# Shaping an antibody against a cupin domain

Target, a cupin type-2 domain-containing protein from the TACK group: MIVRRIGNYKPFTTVDGCRIVEVIGMKTTKTKDVSVAYATVKPKQKTLTHNHEFVEVYVILKGRGVMYIDSESKPVKKGDNILIPAKKWHCIENTGKTNLKIMCICTPAFSKEKTKLRNL

Starting antibody Fv: VH: QVQLVQSGPEVKKPGASVKVSCKASGYTFDNLFISWVRQAPGQGLEWLGWILDYYSQTNYAQKFQGRVTMTTDTSTSTASMELRSLRSDDTAVYYCARFSLRLIVGPRPHYTATTDPWGQGTLVTVSS VL: DIQMTQSPVSLSASVGDRVTITCRASQSISKYLNWYQQKPGRAPKLLIYYASRLQTGGPSRFSGRGSETEFSLTISSLQPEDFATYYCQQNLNFKVTFGQGTKLEIK

Structure prediction before any mutation:
């Protein structure tokens, strides 16, 4: 049995200012079928637009924002679950005054080699 | 604070390749974003491209597409640029520099990019 | 590629003068333009980003303006340390092109 507690791992900051911690996945538990990471987006910040060869789900744990997938956008808040199909361009913006906290689930597990940035 | 220290001068013959390295400090392991720029003697600045370590992404200037390869080594916080099939007009000082995104706050937040700080430069001389 | 054209190519001026250097883009780049200062034998240094924003620690006598295709850098009162080469640089879509440079020399 593998149990991973999010408070025990050091986050890193991406080039767009997001803080990310993987708790399950290829870098941590060597799990290839699924990954679980936690992301924090500061107020008035927006992730870079990117696309994965794998499916992703965002679970909004705290705060509010706007989710963009290809040409669509929707406001999102705590409790929302966002399905991001493979190969869809997406980003999320924090429109609130507090941190936007997201659990990110990927299947298969997250791989930076299978991720592309738009306009970079 | 971010500091960039480059490898020493190189002398090469036409047709050879050169690899210039750039060691960063003050970066986190997965946040290395390095731009490469050269300056021929008495000439202006010419962008070669950039590499973003975290997403394994590169963007090369059209002029250098096919001749340049940029890589990173995360264990040593080092970016490298290799230029192949050297010609005499490739003689230049080669700079690495931090490529940074800066948030422009407003109704539609977006990013602009800056190139700062710069390494000390590496002279590459191609002589026949 | 987006072409950046600076004018003038060189400029002679005296300490205390007000000087303006211009930069034209071959297509609209919104405000995605930076200005760099380079002294001989030194790496370039960022002065202005996003057309008009002074880099932290930069002297207040430097100002930038413009948008779309027309941009300028103004030095309100030249100091001895301002004699250098100045480059504009566009970064639309995170691609980079430099202008050819403007050499500012003492008169």

The site combines target strands, including Phe12, Glu93 and Leu117, with loops bearing Val15, Lys46, Leu48 and Leu120. Binder residues are marked heavy or light and numbered sequentially along each chain; unmarked residues are the target's. All structures and outcomes are computed, with no experiment behind them.

## The heavy loops and neighbouring CDR-L3

Problem. Heavy Tyr55 rests against Thr115 and Leu117, and heavy Leu101 against Val15 and Leu48. Would heavy Y55F with L101W strengthen the grip?

Solution. No, the predicted grip is far weaker, and no reliable pose emerges. Tryptophan may be too bulky, though neither swap is tested alone.

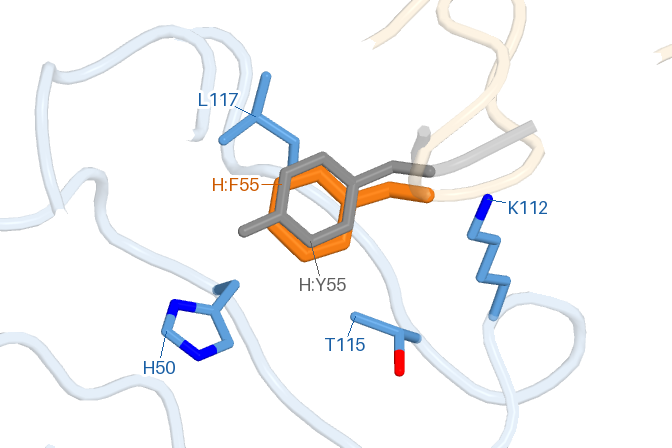
Heavy Y55F near Thr115 and Leu117, with the old side chain gray, the new orange and target residues blue. Throughout, dashed lines are the polar contacts of just the one model drawn; a bond that most other predictions lack is treated as absent in the text.

Problem. Heavy Leu52 touches Val15, heavy Tyr54 meets Phe12, Thr14 and Phe110, and heavy Tyr55 meets Thr115 and Leu117. Is the heavy L52T, Y54S, Y55F variant worse at binding?

Solution. No, predicted binding is comparable, and the starting design stays. Threonine and serine only graze the target, while phenylalanine adds Val15. New hydrogen bonds elsewhere, to Lys112 and Leu117, may offset the lost packing.

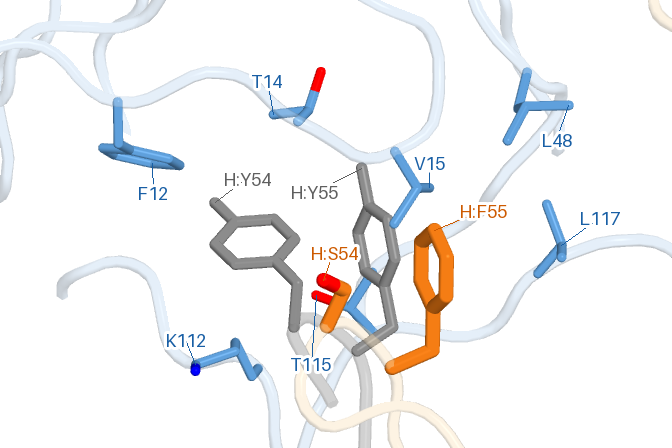
Heavy Y55F and Y54S among Phe12, Val15, Lys112 and Leu117.

Problem. Heavy Leu52 touches Val15 and light Phe94 touches Leu120. Heavy Tyr111 lies against Leu48 and hydrogen-bonds to the Asp16 and Lys46 backbones. Do heavy L52S and Y111K with light F94M strengthen or weaken binding?

Solution. They are predicted to weaken it greatly. The binder finds no dependable placement, perhaps because it gives up two rings and a leucine.

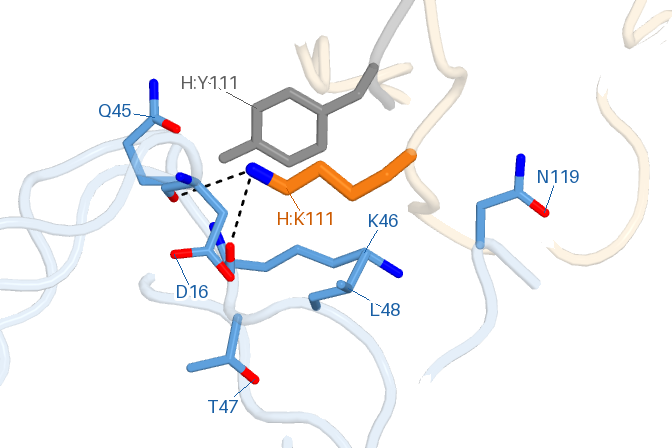
Heavy Y111K beside Asp16, Lys46 and Leu48.

Problem. Heavy Asp30 contacts Phe12, and heavy Phe33 contacts Val15. Does heavy D30N with F33P improve on the best design so far?

Solution. No, predicted binding declines and the pose is uncertain. Proline might distort CDR-H1 as well as removing an aromatic contact.

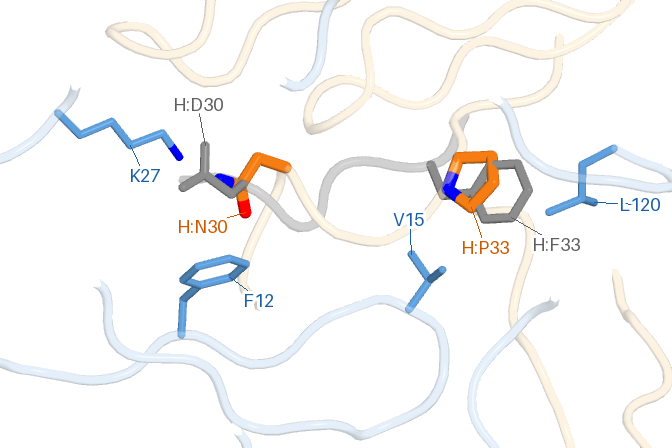
Heavy D30N and F33P laid onto the earlier pose, near Phe12 and Val15.

Problem. Heavy Phe33 meets Val15, heavy Pro109 meets Glu93, and light Phe94 meets Leu120. Will the target be held less tightly after heavy F33V and P109Q with light F94E?

Solution. Yes, far less tightly in the prediction, with no convincing pose. Losing both phenylalanines plausibly removes hydrophobic packing.

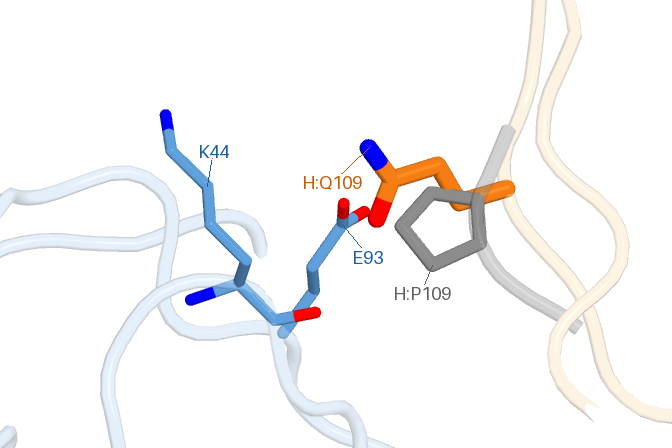
Heavy P109Q near Lys44 and Glu93.

Problem. Heavy Asn31 grazes Thr13 through Val15, heavy Pro109 touches Glu93, and heavy Tyr111 engages Asp16, Lys46 and Leu48. Would heavy N31G, P109K and Y111F strengthen the grip?

Solution. Yes, predicted binding is far stronger, and all three swaps carry forward. Heavy Lys109 forms a salt bridge with Glu93 and hydrogen-bonds to the Lys44 backbone. Heavy Phe111 nestles against Asp16, Lys46 and Leu48, its backbone bonding to Asn119, while heavy Gly31 makes no lasting contact. The pose shifts, moving light Phe94 off Leu120. The charge pair probably helps, but no swap can be credited alone.

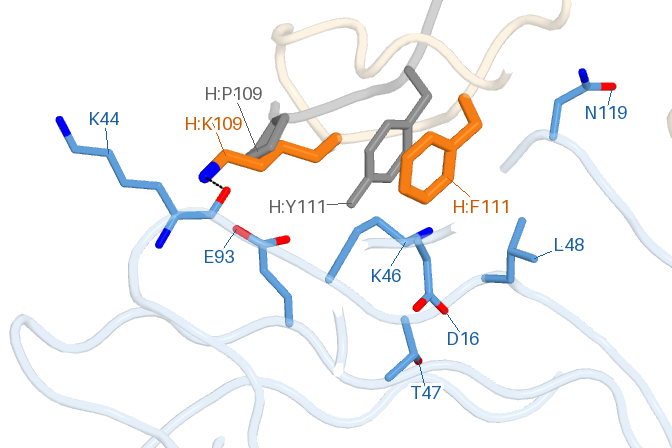
Heavy Y111F and P109K among Lys44, Leu48, Glu93 and Asn119.

## The Asn119 tail and the Phe12 strand

Problem. Heavy Thr112 brushes Asn119, while light Phe94 now contacts Leu48 and Leu117 through Asn119. Is the heavy T112S, light F94Y variant worse than the best design so far?

Solution. Yes, it is predicted to be far worse. Heavy Ser112 makes no stable contact, and light Tyr94 lies on Asn119 and Leu120. Its hydroxyl may be unwelcome beside Leu48 and Leu117.

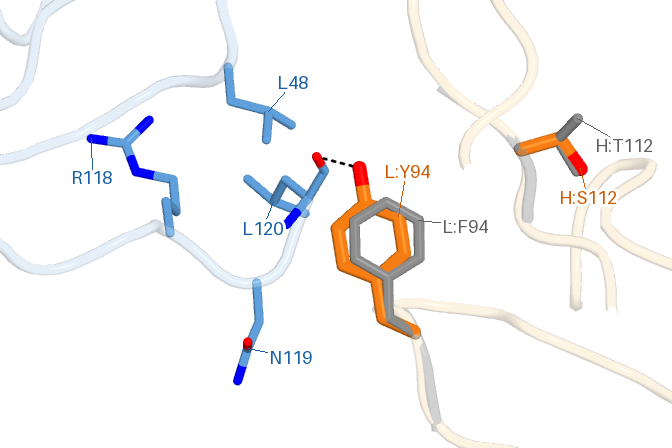
Light F94Y and heavy T112S near Asn119 and Leu120, with the old binder laid onto the new pose.

Problem. Heavy Asp30 touches Phe12 and hydrogen-bonds to the Thr13 backbone. Light Asn93 touches Arg118, its backbone bonding to Asn119. Do heavy D30V and light N93H strengthen or weaken binding?

Solution. They are predicted to weaken it sharply. Valine keeps only Phe12, and histidine merely skims Asn119. The lost hydrogen bonds are a likely cost.

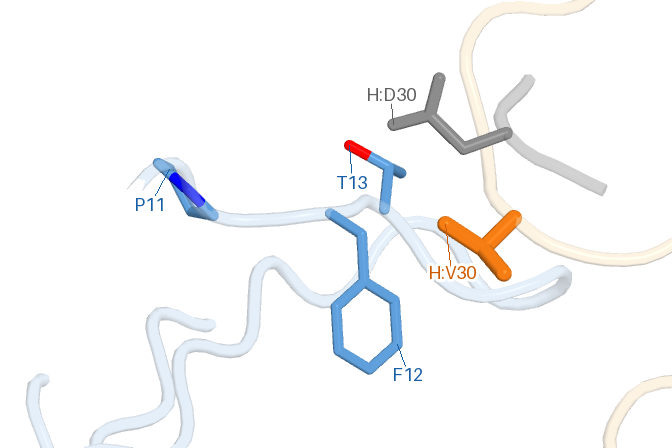
Heavy D30V beside Phe12 and Thr13.

Problem. Heavy Asp30 engages Phe12 and Thr13, heavy Leu103 touches Lys46, and heavy His110 touches Leu120. Do heavy D30Y, L103Y and H110F improve binding?

Solution. No, modelled binding declines steeply. Heavy Tyr30 keeps Phe12 and a backbone bond to Thr13, and heavy Tyr103 bonds to the Asp16 and Lys46 backbones. However, heavy Phe110 loses Leu120 and heavy Arg108 loses Tyr68, which may outweigh the gains.

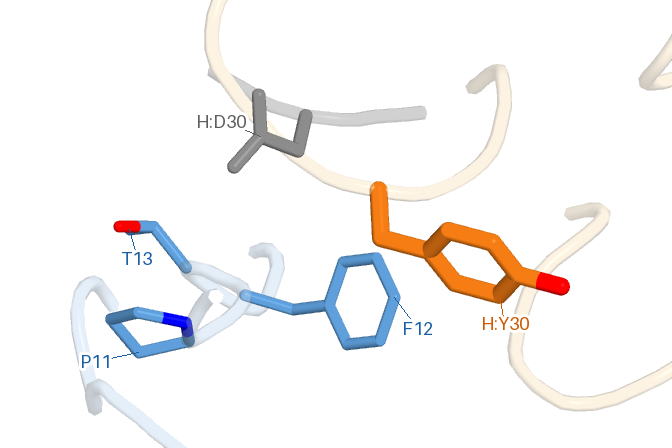
Heavy D30Y beside Pro11, Phe12 and Thr13.

## The Val15 and Leu48 patch

Problem. Heavy Leu101 covers Val15 and Leu48, heavy Phe111 covers Asp16, Lys46 and Leu48, and light Asn93 engages Arg118 and Asn119. Will binding loosen after heavy L101F and F111L with light N93I?

Solution. Yes, it is expected to loosen greatly, leaving no trustworthy pose. This suggests that shape matters here as well as hydrophobicity.

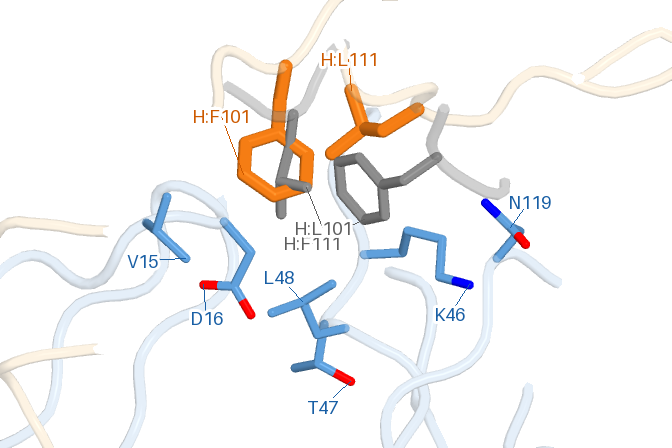
Heavy F111L and L101F laid onto the earlier pose, near Val15, Asp16 and Leu48.

Problem. Heavy Leu101 and heavy Phe111 share Leu48, and light Tyr32 touches Asn119. Would heavy L101F and F111W with light Y32L strengthen the grip?

Solution. No, the computed grip is far weaker. Heavy Phe101 adds Leu117, and heavy Trp111 bonds to the Thr47 backbone but loses the bonds to Asn119. Light Leu32 also lets go. The larger rings may pry the binder away from Asn119.

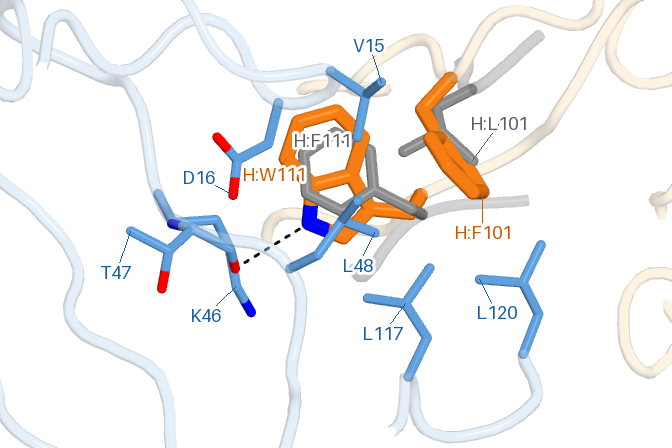
Heavy F111W and L101F among Val15, Thr47, Leu48 and Leu117.

## Around Thr13, Lys27 and Leu120

Problem. Heavy Asp30 engages Phe12 and Thr13, while heavy Phe99 has no persistent target contact. Is the heavy D30Y, F99E variant worse at binding?

Solution. No, it is predicted to be better, and both swaps carry forward. Heavy Tyr30 lies against Thr13 and Gly17, heavy Leu101 gains Asp16, and heavy Glu99 stays out of contact. Since heavy D30Y also appears in a much poorer variant, its partners evidently matter. The contacts do not settle which swap helps.

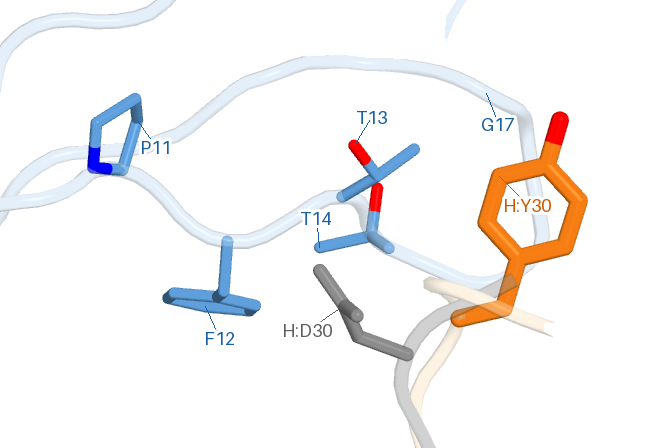
Heavy D30Y near Phe12, Thr13 and Gly17.

Problem. Heavy Tyr54 now touches Phe12 and Lys27, and heavy Tyr55 touches Lys27, Phe110 and Lys112. Do heavy Y54L and Y55P strengthen or weaken binding?

Solution. They are predicted to weaken it greatly. The pose shifts: leucine meets Phe12, Phe110 and Lys112, while proline meets Thr115 and Leu117. Neither holds Lys27, whose long side chain may favor aromatic neighbours.

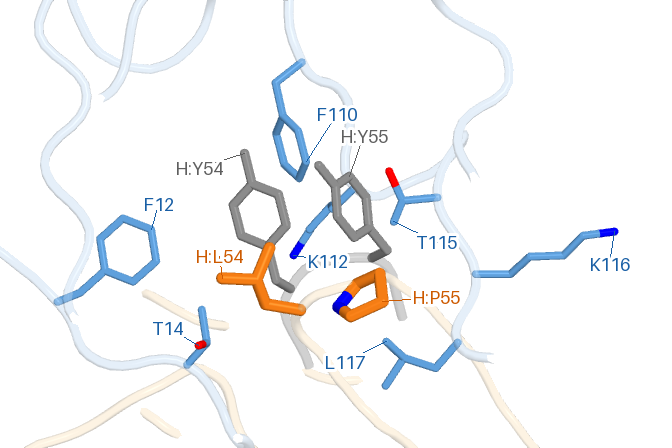
Heavy Y54L and Y55P near Phe12, Phe110 and Leu117, with the old binder laid onto the new pose.

Problem. Heavy Phe33 touches Val15, and heavy His110 touches Leu120. Does heavy F33W with H110N improve binding?

Solution. No, predicted binding falls sharply. Tryptophan retains Val15, but asparagine only brushes Lys46, Asn119 and Leu120. Looser packing there, or crowding by tryptophan, could be responsible.

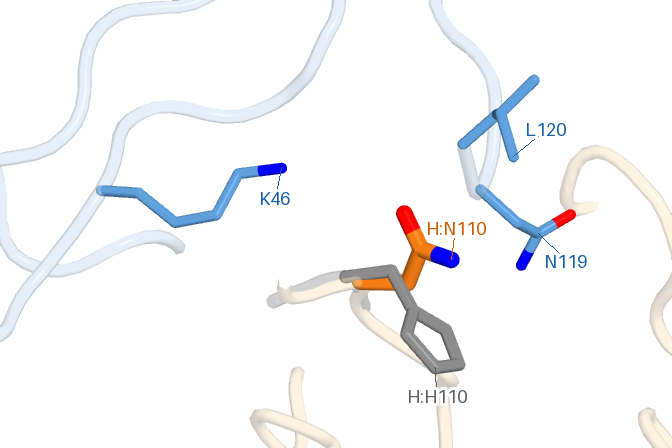
Heavy H110N near Lys46, Asn119 and Leu120.

## The whole interface

The best design overall carries heavy D30Y, N31G, F99E, P109K and Y111F. It has a confidently modelled interface and is predicted to bind far better than the start.

Its sequence: VH: QVQLVQSGPEVKKPGASVKVSCKASGYTFYGLFISWVRQAPGQGLEWLGWILDYYSQTNYAQKFQGRVTMTTDTSTSTASMELRSLRSDDTAVYYCARESLRLIVGPRKHFTATTDPWGQGTLVTVSS VL: DIQMTQSPVSLSASVGDRVTITCRASQSISKYLNWYQQKPGRAPKLLIYYASRLQTGGPSRFSGRGSETEFSLTISSLQPEDFATYYCQQNLNFKVTFGQGTKLEIK

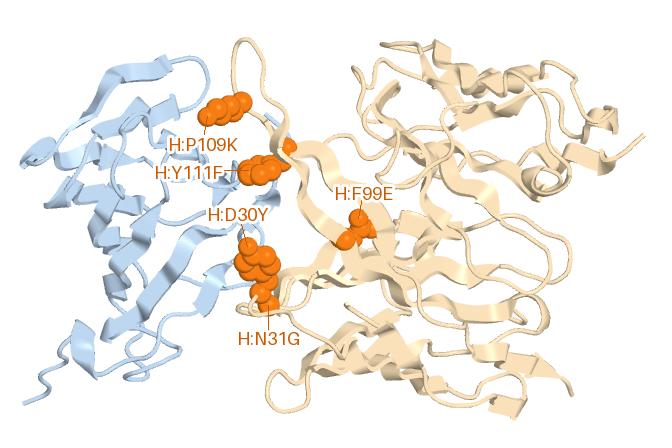
The final complex, with the target pale blue, the binder pale orange and changed side chains as orange spheres.

The predictions favor closely fitting hydrophobic side chains around Val15 and Leu48: leucine at heavy 101 and phenylalanine at heavy 33, heavy 111 and light 94. Around these, they favor a positive heavy Lys109 facing Glu93, heavy His110 against Leu120, and light Tyr32 and light Asn93 holding Asn119. Tyrosines suit heavy 30, 54 and 55 in the final pose, although the starting design tolerates smaller residues at heavy 52 and 54 alongside heavy Phe55.

They disfavor enlarging heavy 101, putting proline at heavy 33 or 55, and giving up the hydrogen bonds to Asn119. Every variant combines swaps, so each preference remains an inference.